# Replacements in a minibinder against a MIP18 family-like domain

The target was a MIP18 family-like domain-containing protein.

Target sequence: MGRKHVALQRRVARVLAGWNDPHDTKPYPQLDIVQQVDIAEDGEVNLTVKPARPHCPCCLLDLDALRKRLLEVKGVSFVQINVVDIPAAPRWTRAVNR

Starting minibinder: SGKREALRAFDEWLRLVRRMIRVARRLGFRGFESALRFLYRLLRRTKRKVKRMNDREADRARRDMRHFIEMLFLVSEDDTEEVLSTIFN

All structures and binding changes described here were predicted by a computational model, and none was measured.

## His67→Asn

Replacing His67 in the binder's third helix with asparagine weakened predicted binding. The histidine had formed a hydrogen bond with target Asp64, and the model could not place the mutant reliably. Asparagine can also donate hydrogen bonds, but it is shorter and may not have reached the carboxylate. The starting design remained the baseline.

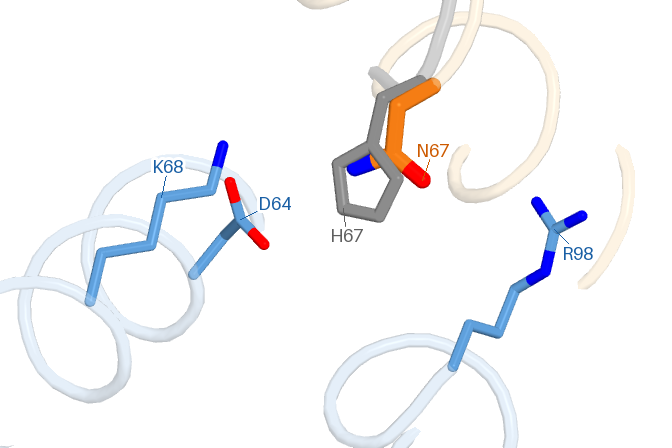
His67→Asn near target Asp64, Lys68 and Arg98, with the old side chain in gray, the new one in orange and target residues in blue. Here and below, any dashes link polar atoms that lie close in one sampled model; the text follows the consensus of the predictions, so the two can differ.

## Phe68→Leu

The Phe68→Leu mutant was far less likely to bind, by the model, and was dropped. From helix 3, the phenylalanine had rested against target Leu61, whereas the mutant had no well-defined bound position. Leucine kept the site hydrophobic, so a loss of nonpolar character did not explain the result.

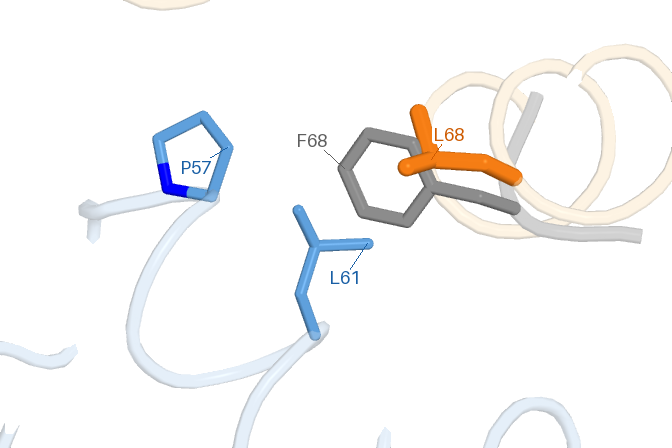
Phe68→Leu beside target Pro57 and Leu61.

## Gly31→His

With Gly31→His in helix 2, predicted binding was stronger. Glycine had made no consistent contact with the target, while the new histidine lay against target His55, a loop residue. The ring probably added contact surface where there had been no side chain. This mutant became the baseline.

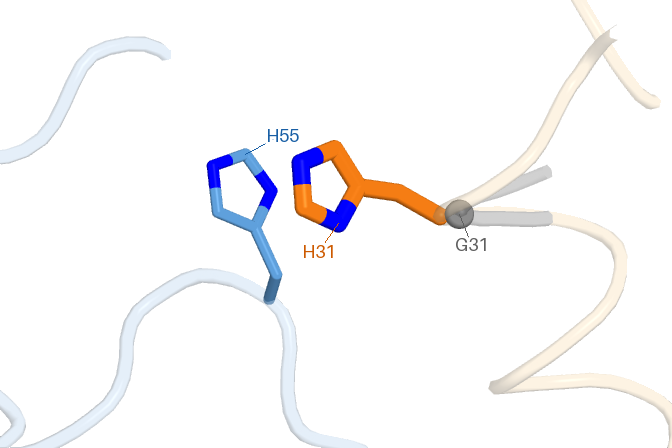
Gly31→His beside target His55.

## Leu74→Ile

Leu74→Ile in helix 3 made the design more likely to bind, by the model. Leucine had touched target Arg94 and Ala95. Isoleucine kept Ala95 and exchanged Arg94 for target Arg91 and Arg98. Elsewhere, binder Met71 gained contact with target Leu60, and binder Glu77 settled against target Arg91.

The two side chains are isomers, so the gain probably came from shape: branching closer to the backbone may have suited the surface formed by the alanine and the arginine stems. Ile74 was carried forward with His31.

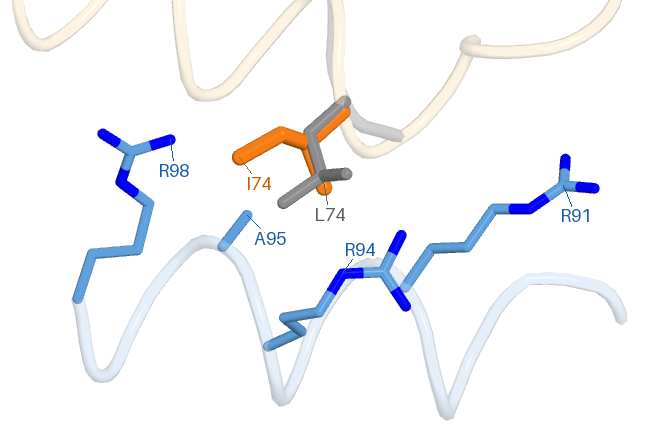
Leu74→Ile among target Arg91, Arg94, Ala95 and Arg98.

## Thr86→Ile

Predicted binding was essentially unchanged by Thr86→Ile in helix 4. Neither residue made a lasting contact with the target, so the added hydrophobic surface apparently had nothing to engage. The baseline kept Thr86.

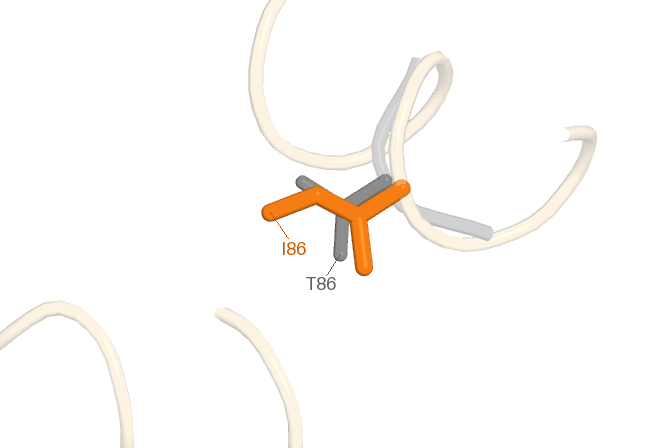
Thr86→Ile, with no target residue near enough to be drawn.

## Ser76→Phe

Ser76→Phe, in the loop between helices 3 and 4, strengthened predicted binding. Serine had had no regular partner on the target, and phenylalanine only grazed target His55, while binder Met71 lost its contact with target Leu60. The ring may have helped cover the edge of the interface, but so light a touch did not fully explain the gain. Phe76 joined His31 and Ile74 in the baseline.

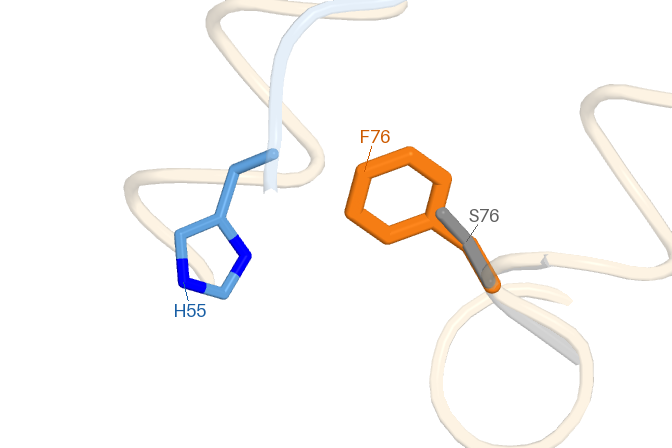
Ser76→Phe near target His55.

## Val75→Asp

By the model, Val75→Asp in helix 3 left the design far less likely to bind. Valine had nestled against target Leu60 and Trp92, and with aspartate no dependable complex emerged. Burying a carboxylate against these nonpolar side chains would probably cost it its water with little in return. Val75 stayed.

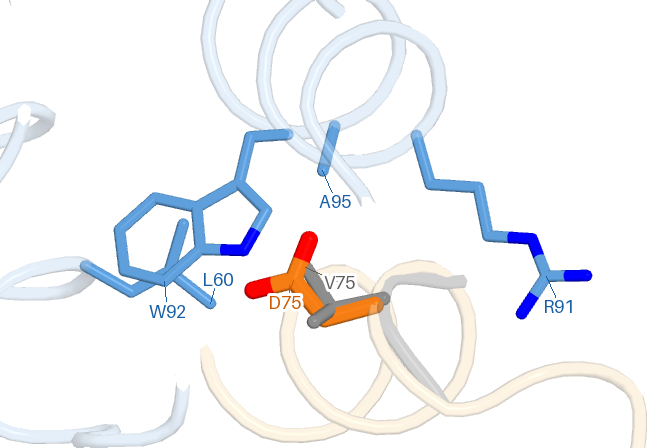
Val75→Asp laid onto the baseline's pose, with target Leu60, Arg91, Trp92 and Ala95.

## His31→Glu

Predicted binding was weaker when His31 in helix 2 became glutamate. Histidine had sat against target His55, which glutamate only brushed. Together with the earlier glycine, this suggested that the site rewarded a ring's broad contact, which a flexible, charged chain supplied poorly. The baseline retained His31.

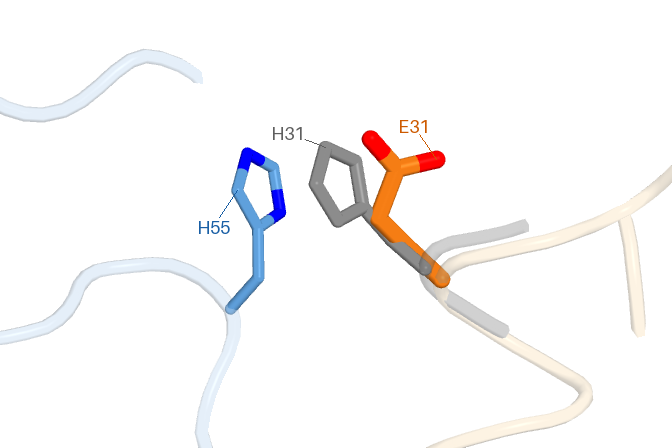
His31→Glu beside target His55.

## Phe76→Leu

The loop replacement Phe76→Leu gave much weaker predicted binding and was not kept. The light contact with target His55 disappeared, although binder Leu72 gained one with target Leu60. Both serine and leucine fared worse than phenylalanine, which pointed to ring size or shape over hydrophobicity alone. The contacts did not account for the size of the loss.

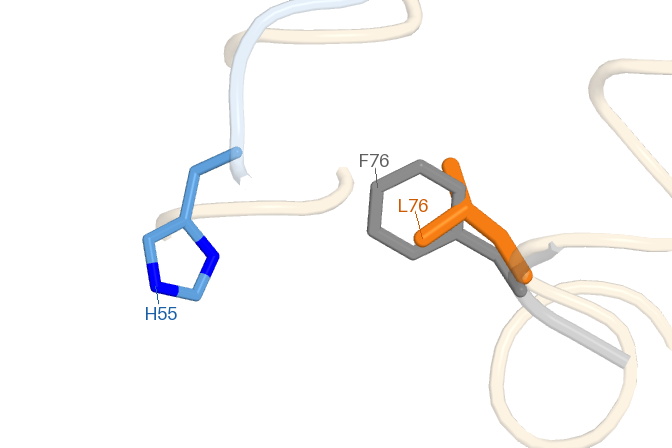
Phe76→Leu near target His55.

## Ile74→Gln

With Ile74→Gln in helix 3, the design was far less likely to bind, by the model. Isoleucine had lain against target Arg91, Ala95 and Arg98. Glutamine touched target Arg94 and Ala95 and hydrogen-bonded to Arg98, but the salt bridge between binder Glu77 and target Arg91 was lost. The new hydrogen bond apparently could not make up for that bridge and isoleucine's nonpolar fit. Ile74 remained.

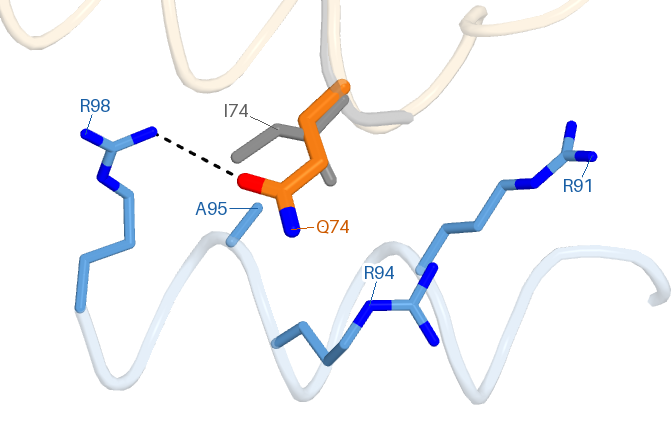
Ile74→Gln among target Arg91, Arg94, Ala95 and Arg98.

## Phe68→Ala

The helix 3 mutant Phe68→Ala was about as likely to bind as the baseline, by the model. In this baseline the phenylalanine contacted target Pro57 as well as Leu61. Alanine scarcely reached Leu61, but binder Phe38 picked up a contact with that residue and may have compensated.

The ring therefore seemed dispensable here, despite the large predicted loss with leucine. Leucine's branched shape may have fitted badly where alanine left room, though the two mutants came from different baselines and the cause stayed uncertain. Phe68 was kept.

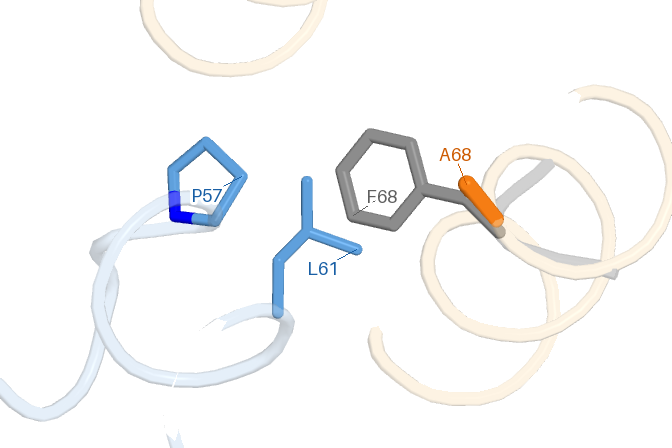
Phe68→Ala beside target Pro57 and Leu61.

## Val75→Lys

Val75→Lys in helix 3 greatly weakened predicted binding. Valine's fit against target Leu60 and Trp92 gave way to a complex that the model could not settle. Side chains of either charge had now done poorly here, consistent with a site suited to a compact nonpolar group. The baseline was unchanged.

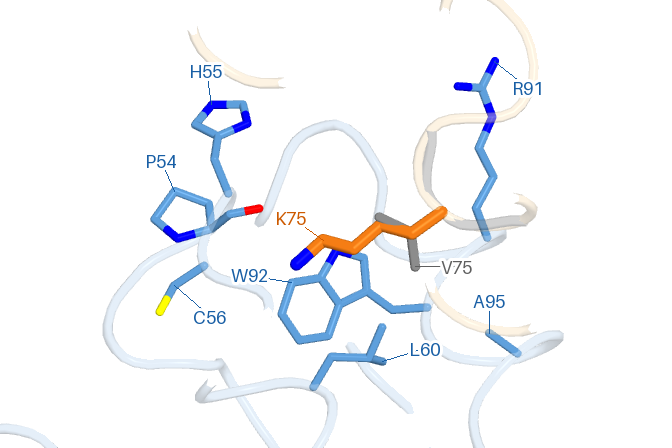
Val75→Lys laid onto the baseline's pose, with target Pro54, His55, Cys56, Leu60, Arg91, Trp92 and Ala95.

## Glu70→Trp

Predicted binding was far weaker after Glu70→Trp in helix 3. Glutamate had both lain along target Arg98 and formed a salt bridge with it. Tryptophan still touched the arginine but could not pair with its charge, and binder Met71 regained contact with target Leu60. The charge pairing seemed to matter more than extra surface, and Glu70 stayed.

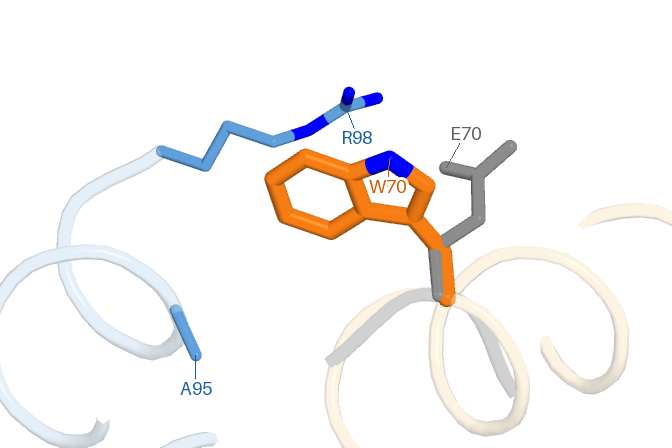
Glu70→Trp beside target Ala95 and Arg98.

## Leu72→Trp

The model rated Leu72→Trp, in helix 3, much less likely to bind. Leucine had leaned on target Pro57, and the mutant could not be positioned with confidence. Binder Ala35, Phe38 and Phe68 also surrounded that proline, so there was probably too little space for an indole ring. The replacement was discarded.

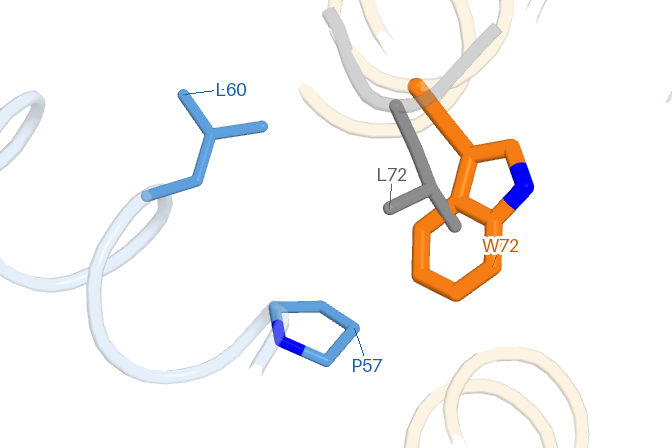
Leu72→Trp beside target Pro57 and Leu60.

## Met71→Tyr

Exchanging Met71 in helix 3 for tyrosine made predicted binding much weaker. Methionine had fitted against target Asp64 and Ala95, whereas the mutant yielded no trustworthy arrangement of the two chains. A slender, flexible side chain could plausibly follow a gap that a rigid ring could not. The baseline kept Met71.

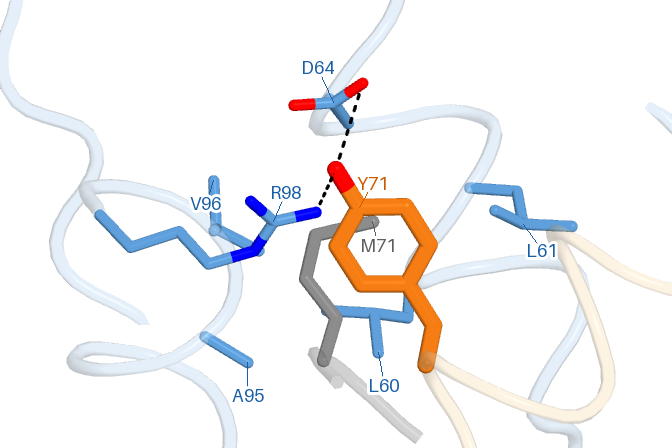
Met71→Tyr among target Leu60, Leu61, Asp64, Ala95, Val96 and Arg98.

## Ala9→Lys

Ala9→Lys in helix 1 made no appreciable difference to predicted binding. Neither side chain engaged the target consistently, so the new charge probably lay too far from the interface to matter. It was not carried forward.

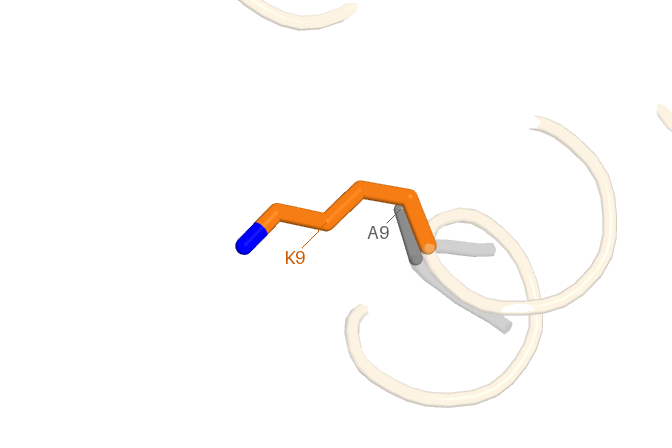
Ala9→Lys, with no target residue close enough to be shown.

## Gly31→His, Leu74→Ile and Ser76→Phe together

The best design overall carried these three replacements. By the model, it was far more likely to bind than the starting design, and its interface was predicted with confidence.

Final minibinder: SGKREALRAFDEWLRLVRRMIRVARRLGFRHFESALRFLYRLLRRTKRKVKRMNDREADRARRDMRHFIEMLFIVFEDDTEEVLSTIFN

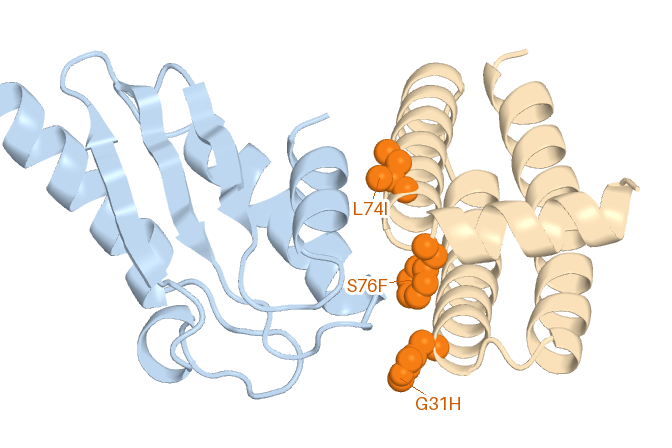
The whole final complex, with the target in pale blue, the binder in pale orange, and binder His31, Ile74 and Phe76 as orange spheres.

## What the predictions favored

The predictions favored a closely fitted nonpolar core on binder helices 2 and 3. Binder Ala35, Phe38, Phe68 and Leu72 gathered around target Pro57, although alanine was tolerated at position 68 and Ala35 and Phe38 were never varied. The preferred side chains were a flexible methionine at 71 against target Asp64 and Ala95, a compact valine at 75 against target Leu60 and Trp92, and a β-branched isoleucine at 74 against target Ala95 and the nearby arginines.

Around that core, the model favored acidic residues facing the target's arginines. Binder Glu70 paired with target Arg98, binder Glu77 with target Arg91 and Arg94, and binder Asp78 with target Arg91, though only Glu70 was tested directly. Histidine at binder position 67 supplied a hydrogen bond to target Asp64. Near target His55, rings were preferred: histidine at binder position 31 and phenylalanine at 76.

The predictions argued against charge at binder position 75, bulky aromatics at 70, 71 or 72, glutamine at 74, leucine at 68 or 76, asparagine at 67 and glutamate at 31. The replacements away from the interface, at 9 and 86, left predicted binding about the same.